The target is the invasion protein IalB from Rhodobacterales.

Target sequence: MAAWVKQGLAAATIALAACAAQAQESTNRVAAETDWSVYIDDNPTECWSVATPARTVNTDTNGNPKTVNRGKIYLLVFHRPSQGIKDLVQFAGGYPFRSGSKVLIEISGRTFELDTDGENAWPNPSDDAAIISAMKAGADAVVTGRSARGTITKDTFSLRGFTAALQEAQRRCAN

Starting minibinder sequence: MILKKVTVYELEPGIFIFVVELEDENGNKVIRPLWVDAESDGIPSELSPEDLAKIEAVERRLVGKEVTPYEFFLEAKEALK

This is the structural model for those sequences.
Amino acid sequence: MAAWVKQGLAAATIALAACAAQAQESTNRVAAETDWSVYIDDNPTECWSVATPARTVNTDTNGNPKTVNRGKIYLLVFHRPSQGIKDLVQFAGGYPFRSGSKVLIEISGRTFELDTDGENAWPNPSDDAAIISAMKAGADAVVTGRSARGTITKDTFSLRGFTAALQEAQRRCAN
Amino acid sequence: MILKKVTVYELEPGIFIFVVELEDENGNKVIRPLWVDAESDGIPSELSPEDLAKIEAVERRLVGKEVTPYEFFLEAKEALK
């Protein structure tokens, strides 16, 4: 059975004033760490470290500049202890990735592959720790994706503030 | 990968996370959160109990089948029309 919860409070509690306040509130953005934002939410406890790109370059397959409309673009690290999710790296590209393609994250000369699905990409779970370590040590992450329509996107994310944002998210989701 | 469970959470008004639990060929649990912007992705910005029931019905239909998170989302989006 699908388990869907609207913060766990939508129907069950109808706990009048206090739980209604919880159900009415979405996620709380609790900090900005230079170029990274931290979001913390409850019921269940979940935490994100999130950045948007500092630079974006879109080209065709021949390297010629191409104008594209993209939805929201995020690089993030997600935690949800209740489901055993810790340090989960994800990229949202704002467009459908070419089926079967990989998204590449390059940090300080290291390249990591993310599996694509629709507009999102995730690493192999065994790679999360290595990516996190590289993000803590690096200055920028360059994320390269390929659209179904032949566009190549390169999004550069500043890693200034990443370690502090990650530590706050990890601390809040340590339970 | 085989669909095992989908949980829908609201991050902020109109922003949802579809937490998709899958099982790989070795029986290992794989979690793929799918970040959904309701306006951009074409679903209602508020999901009524009836809407949530429609998503649950999609989950029941697809559990045990090879379905990616995006494929699940597309089925859910169609069901919400």

All structures and binding outcomes here are computed predictions, and none has been tested by experiment.

The first candidate carries T68N, in a binder loop. The starting design, which is the initial reference, cannot be placed reliably on the target, so Thr68 has no assignable partners. Relative to this reference, T68N is predicted to bind worse. Its placement is also uncertain, leaving no contacts to explain the difference, and it is set aside.

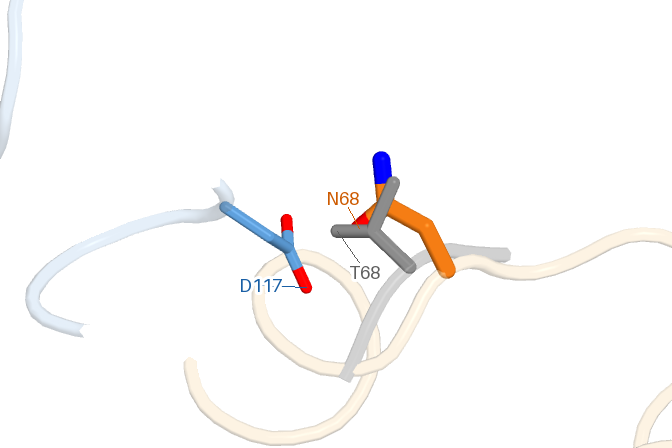
T68N is shown with target Asp117, with the old side chain gray, the new one orange and the target residue blue. Each close-up shows one of several predicted models, with close polar atoms joined by dashes; a bond that most other predictions lack is treated as absent in the text.

Y9R changes the binder's first strand, where the partners of Tyr9 are likewise unknown. With this substitution, the predicted verdict is improvement. The binder now has a defined position: Arg9 forms salt bridges with target Asp41 and Glu46 and hydrogen bonds to the backbone of target Asp42 and Pro44. Pairing with two carboxylates plausibly outweighs repulsion from the nearby target Arg80. This candidate becomes the reference.

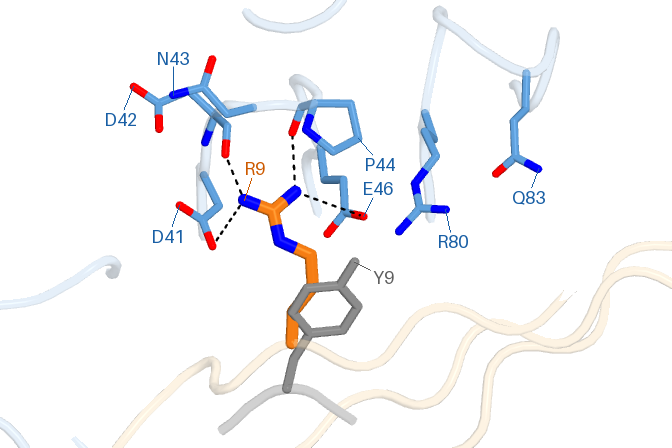
Y9R is shown with target Asp41, Asp42, Pro44, Glu46 and Arg80.

S40Y replaces a binder loop serine that only grazes target Gly71. The candidate is predicted to outbind the reference by a wide margin. Tyr40 lies against target Asn69, Arg70, Gly71, Gly94, Tyr95 and Glu119. Glycines leave the backbone exposed, which probably suits a broad, flat ring. The binder also shifts, bringing its Ile15 against target Lys72, while its Trp35 gains contact with target Ala92 and a backbone hydrogen bond to target Asn120. The reference now carries Y9R/S40Y.

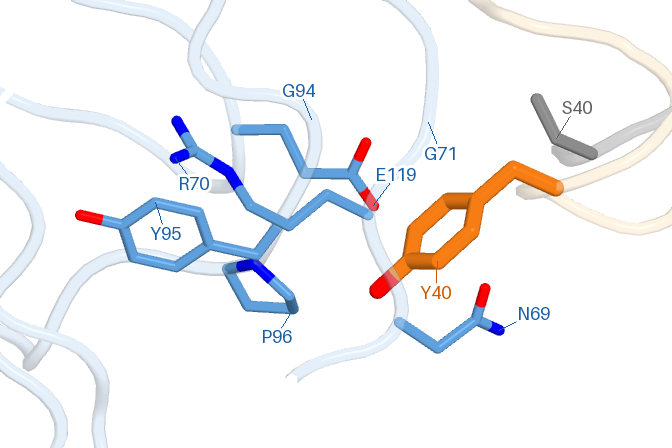
S40Y is shown with target Asn69, Arg70, Gly71, Gly94, Tyr95 and Glu119.

D37I alters the binder's third strand, where Asp37 rests on target Gly71 and hydrogen bonds to the backbone of target Lys72. This candidate is modelled as engaging the target much less tightly than the reference does. Ile37 touches Lys72 without that bond, and the binder moves, losing contacts that include those of its Ile15 with target Lys72 and its Trp35 with target Ala92. A branched hydrocarbon seems a poor partner for this polar backbone, and Asp37 stays.

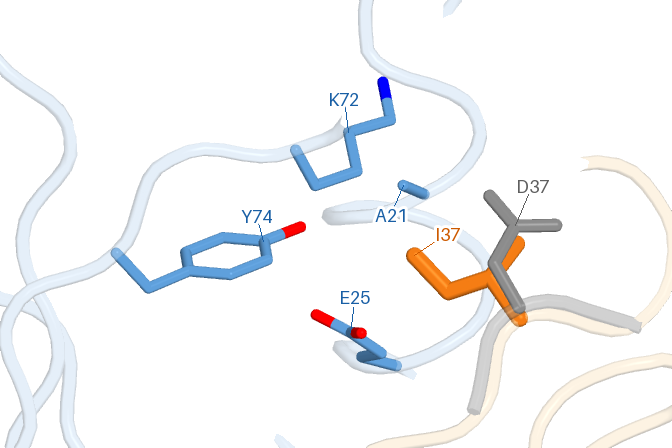
D37I is shown with target Lys72 and Tyr74, the old binder superimposed on the new pose.

V19I adds a carbon to a valine in the binder's second strand that sits against target Phe78 and Arg80. Compared with the reference, it is expected to bind worse. Ile19 loses Phe78 and only brushes target Glu46, Trp48 and Arg80, while binder Thr7 loses its hydrogen bond to Arg80 and binder Leu11 leaves Trp48. The larger side chain apparently fits less well, so Val19 is kept.

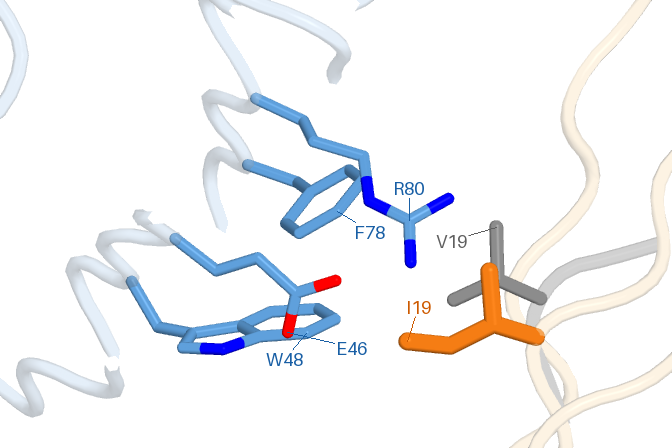
V19I is shown with target Glu46, Trp48, Phe78 and Arg80.

P69E falls in the binder's second helix, where Pro69 makes only glancing contact with target Asp117. The computed verdict is severe impairment. Glu69 presses against target Asp117 and Trp122, putting two negative charges close together. The binder shifts, and its Trp35 loses the backbone hydrogen bond to target Asn120. Repulsion is a likely cause, although losing proline's rigidity may also matter. The reference is unchanged.

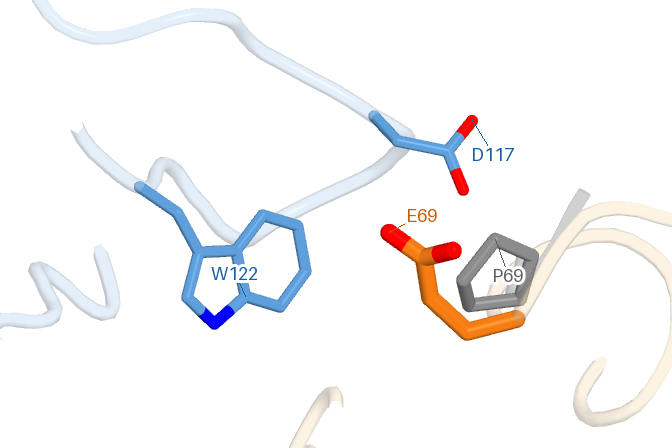
P69E is shown with target Asp117 and Trp122.

R9Y restores the original tyrosine, now alongside Tyr40. In the reference, binder Arg9 pairs with target Asp41 and Glu46 and hydrogen bonds to the target backbone from Asp42 to Pro44. This candidate is expected to underperform the reference. Tyr9 touches Glu46 and hydrogen bonds to it, but the salt bridges and backbone bonds disappear and the binder moves. A neutral ring seems to replace only part of the arginine's network, so Arg9 remains.

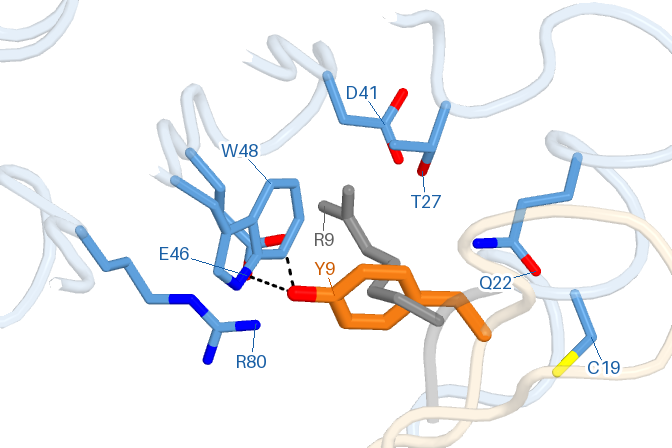
R9Y is shown with target Asp41, Glu46, Trp48 and Arg80.

Y40L exchanges the binder ring that spans the target loops around Gly71, Gly94 and Glu119 for a leucine. The resulting binder is modelled as holding the target far less tightly than the reference does. Leu40 reaches only target Arg70 and Gly71, and binder Asp37 loses its bond to the backbone of target Lys72. Hydrophobicity alone appears insufficient without the ring's reach and flat face. Tyr40 is retained.

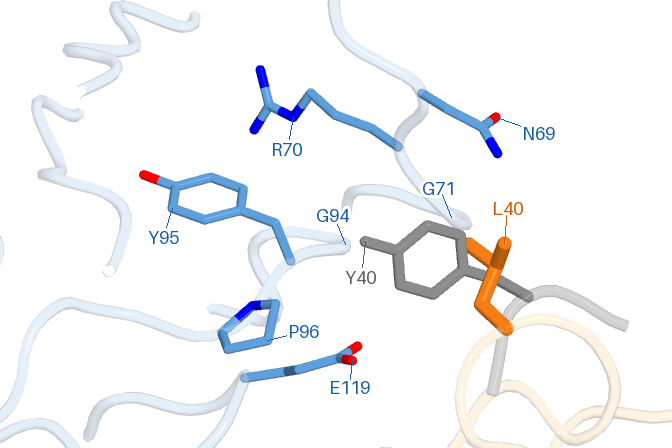
Y40L is shown with target Asn69, Arg70, Gly71, Gly94, Tyr95 and Glu119.

D37T puts a neutral polar residue in place of the binder aspartate that meets target Gly71 and the backbone of Lys72. Relative to the reference, it is predicted to bind much worse. Thr37 keeps both interactions, so the local contacts do not explain the drop, although binder Thr7, Val19 and Lys29 lose contacts elsewhere. Threonine and isoleucine are both uncharged and branched at the beta carbon, suggesting that aspartate's charge or shape matters. Asp37 again stays.

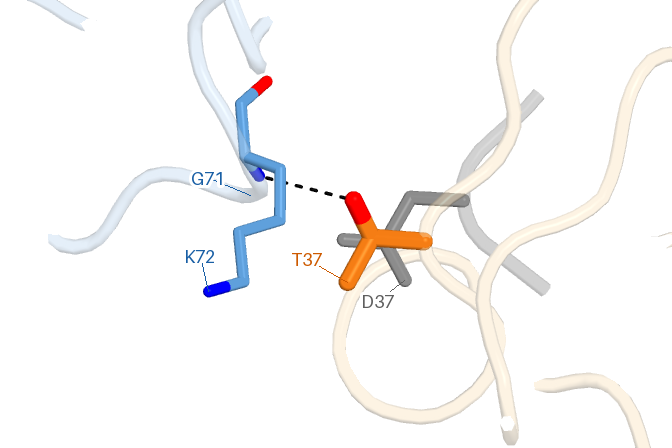
D37T is shown with target Gly71 and Lys72.

R9W swaps the binder arginine that bridges target Asp41 and Glu46 for the largest aromatic residue. The prediction for binding is impairment. Trp9 contacts target Gln24, Asp41, Pro44 and Glu46 and hydrogen bonds to Glu46, and binder Val8 gains backbone bonds with target Gln22 and Gln24. These gains apparently cannot offset losing the salt bridges and the contacts of binder Leu11 and Val19 with target Trp48 and Phe78. The substitution is dropped.

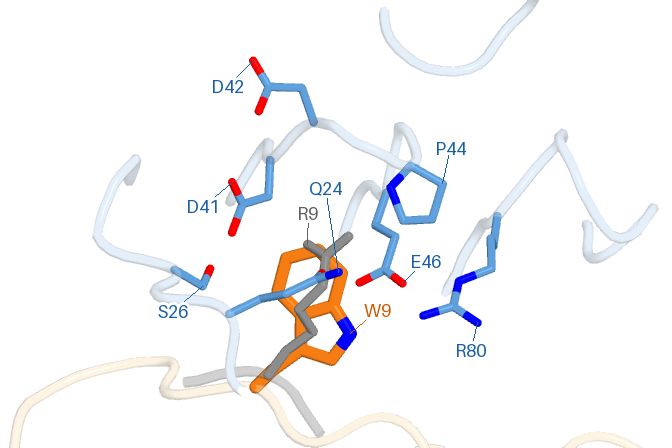
R9W is shown with target Gln24, Asp41, Pro44 and Glu46.

Y40R introduces a positive charge where binder Tyr40 covers the target loop patch that includes Glu119. This binder is predicted to fall far short of the reference. Arg40 forms a salt bridge with Glu119, hydrogen bonds to the backbone of target Gly94 and touches target Gly71, but most of the ring's packing is gone. As with leucine, binder Asp37 loses its bond to the target backbone. Broad coverage seems worth more here than a charge pair, and Tyr40 stays.

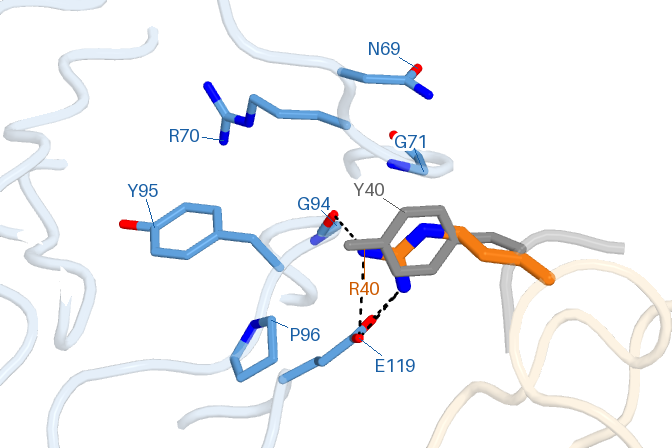
Y40R is shown with target Arg70, Gly71, Gly94, Tyr95 and Glu119.

P33A changes the binder's third strand, where Pro33 nestles among target Phe78, Leu88, Gln90 and Trp122 and makes backbone hydrogen bonds to the last two. The candidate is expected to engage the target less tightly than the reference does. Ala33 preserves the hydrogen bonds but loses the packing, which suggests that the proline ring fills a largely hydrophobic space that a methyl group cannot. Pro33 is kept.

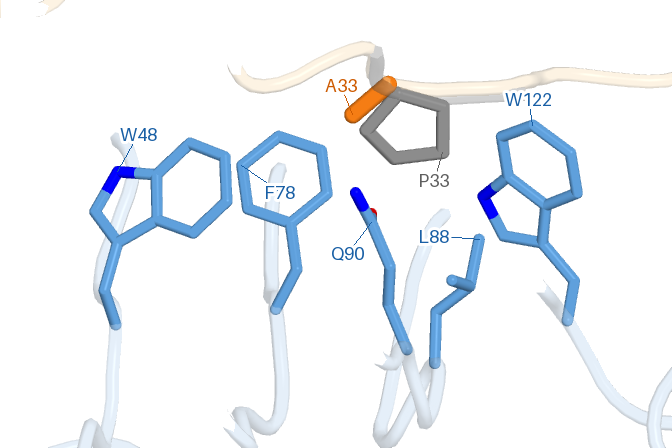
P33A is shown with target Phe78, Leu88, Gln90 and Trp122.

I31F, on the same binder strand, enlarges a residue that touches target Ile85 and Leu88. It is predicted to bind about as well as the reference. Phe31 keeps Ile85 and trades Leu88 for target Gln83, while binder Lys29 loses its bond to the Gln83 backbone. The site seems able to accommodate either hydrophobic shape without a net gain, so the reference keeps Ile31.

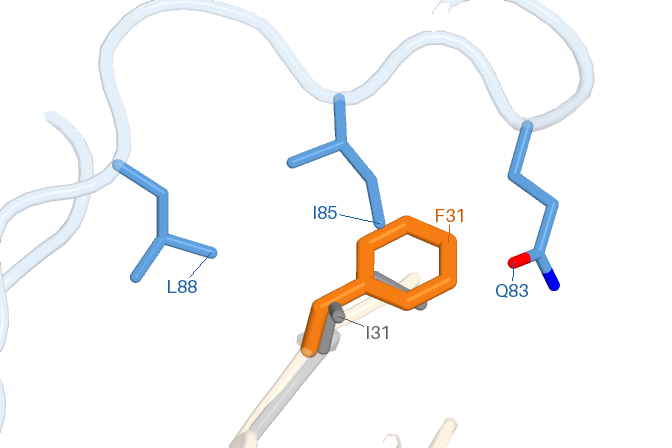
I31F is shown with target Gln83, Ile85 and Leu88.

T68S removes a methyl group from binder Thr68, which in the current reference hydrogen bonds to target Asp117. The computed verdict is essentially no change. Ser68 makes the same bond, so the methyl group probably contributes little. The substitution is not carried forward.

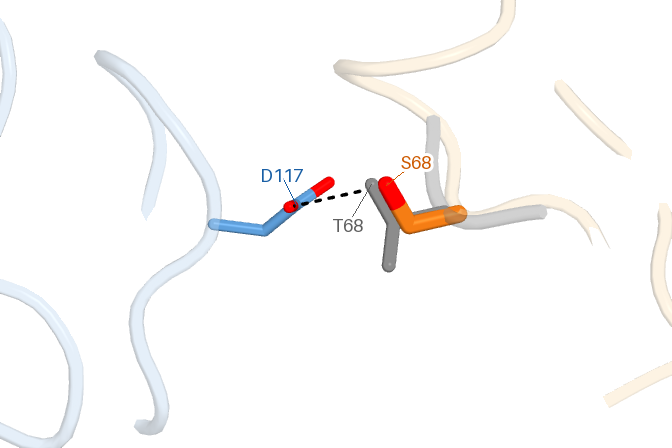
T68S is shown with target Asp117.

W35V shrinks a residue in the binder's third strand. Trp35 lies against target Val50, Tyr74, Leu76 and Ala92, and its backbone hydrogen bonds to target Asn120. The candidate is predicted to outbind the reference by a large margin. Val35 keeps all these partners except Val50. The binder resettles, with its Leu11 moving from target Trp48 to Val50 and Tyr74, and its Thr7 giving up a bond to target Arg80. Valine is compact and favors strands, so it may let the surfaces seat better than the bulky indole does. Y9R/S40Y/W35V becomes the reference.

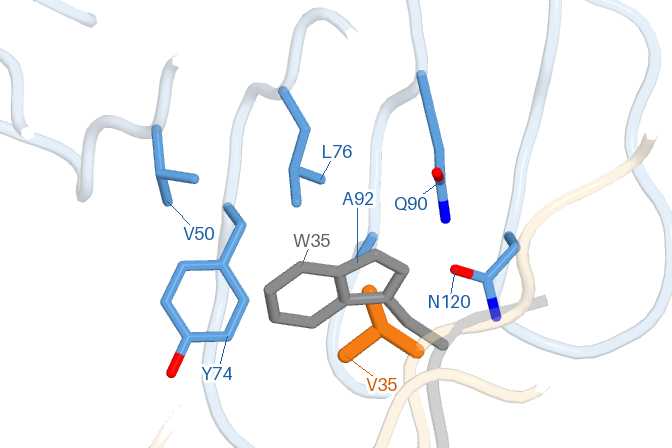
W35V is shown with target Val50, Tyr74, Leu76, Ala92 and Asn120.

R9L removes the charge of binder Arg9, which still pairs with target Asp41 and Glu46 and bonds to the backbone of target Asp42 and Pro44. This binder is modelled as engaging the target about as tightly as the reference does. The pose changes: binder Leu9 and Leu11 meet target Trp48, and binder Thr7 and Glu12 hydrogen bond to target Arg80 and Tyr74, respectively. These contacts may compensate for the lost salt bridges. Tyrosine and tryptophan were tried here with binder Trp35 present, so the tolerance could reflect leucine itself or the Val35 background. Arg9 stays.

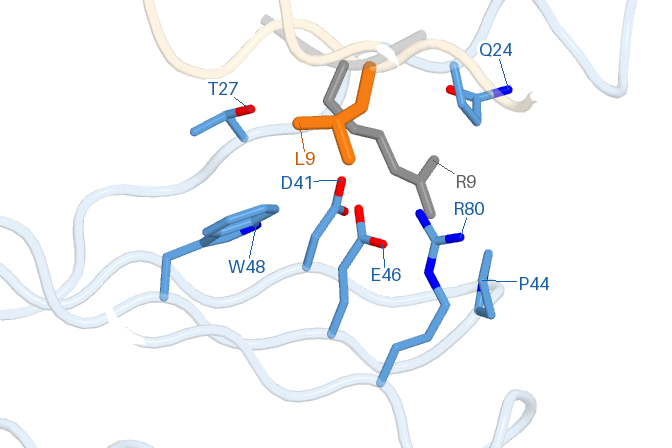
R9L is shown with target Asp41, Pro44, Glu46, Trp48 and Arg80.

T68E places an acid where binder Thr68 hydrogen bonds to target Asp117. The candidate is expected to roughly match the reference. Glu68 loses the bond and brings a like charge near Asp117, so the contacts do not readily explain the tolerance. Perhaps the bond is worth little, and a glutamate in this loop can adjust more freely than one at helical position 69. Thr68 is retained.

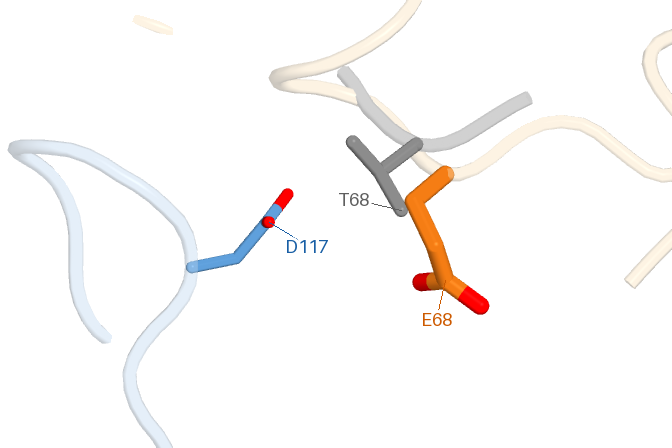
T68E is shown with target Asp117.

The best design overall is Y9R/S40Y/W35V, which has a confidently modelled interface and is predicted to bind far better than the starting design.

Final sequence: MILKKVTVRELEPGIFIFVVELEDENGNKVIRPLVVDAEYDGIPSELSPEDLAKIEAVERRLVGKEVTPYEFFLEAKEALK

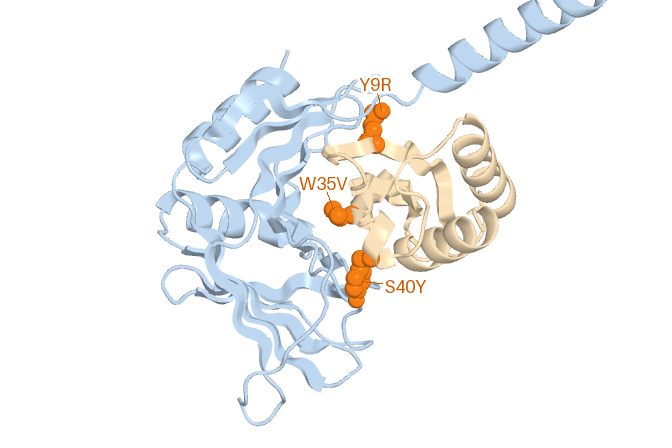
The final complex is shown with the target pale blue, the binder pale orange and the side chains of Y9R/S40Y/W35V as orange spheres.

The predictions favor a binder whose third strand fits closely against the target's strands, with backbone hydrogen bonds from binder positions 33 and 35 to target Gln90, Trp122 and Asn120. Compact hydrophobic side chains suit this face: proline at 33 against target Phe78 and Leu88, valine at 35 against target Tyr74, Leu76 and Ala92, and valine at 19 on the neighboring strand. At the target loops around Gly71 and Gly94, the models strongly prefer aspartate at binder position 37 and the broad ring of tyrosine at 40. At binder position 9, arginine complements target Asp41 and Glu46, although with Val35 present a leucine resting on target Trp48 does about as well.

Binder position 31 accepts isoleucine or phenylalanine, and 68 accepts threonine, serine or glutamate, although asparagine there is predicted to fare worse in the starting design. The predictions argue against extra bulk at 19 or 35, alanine at 33, and tyrosine or tryptophan at 9. They also weigh heavily against isoleucine or threonine at 37, serine, leucine or arginine at 40, and a glutamate at 69 beside target Asp117.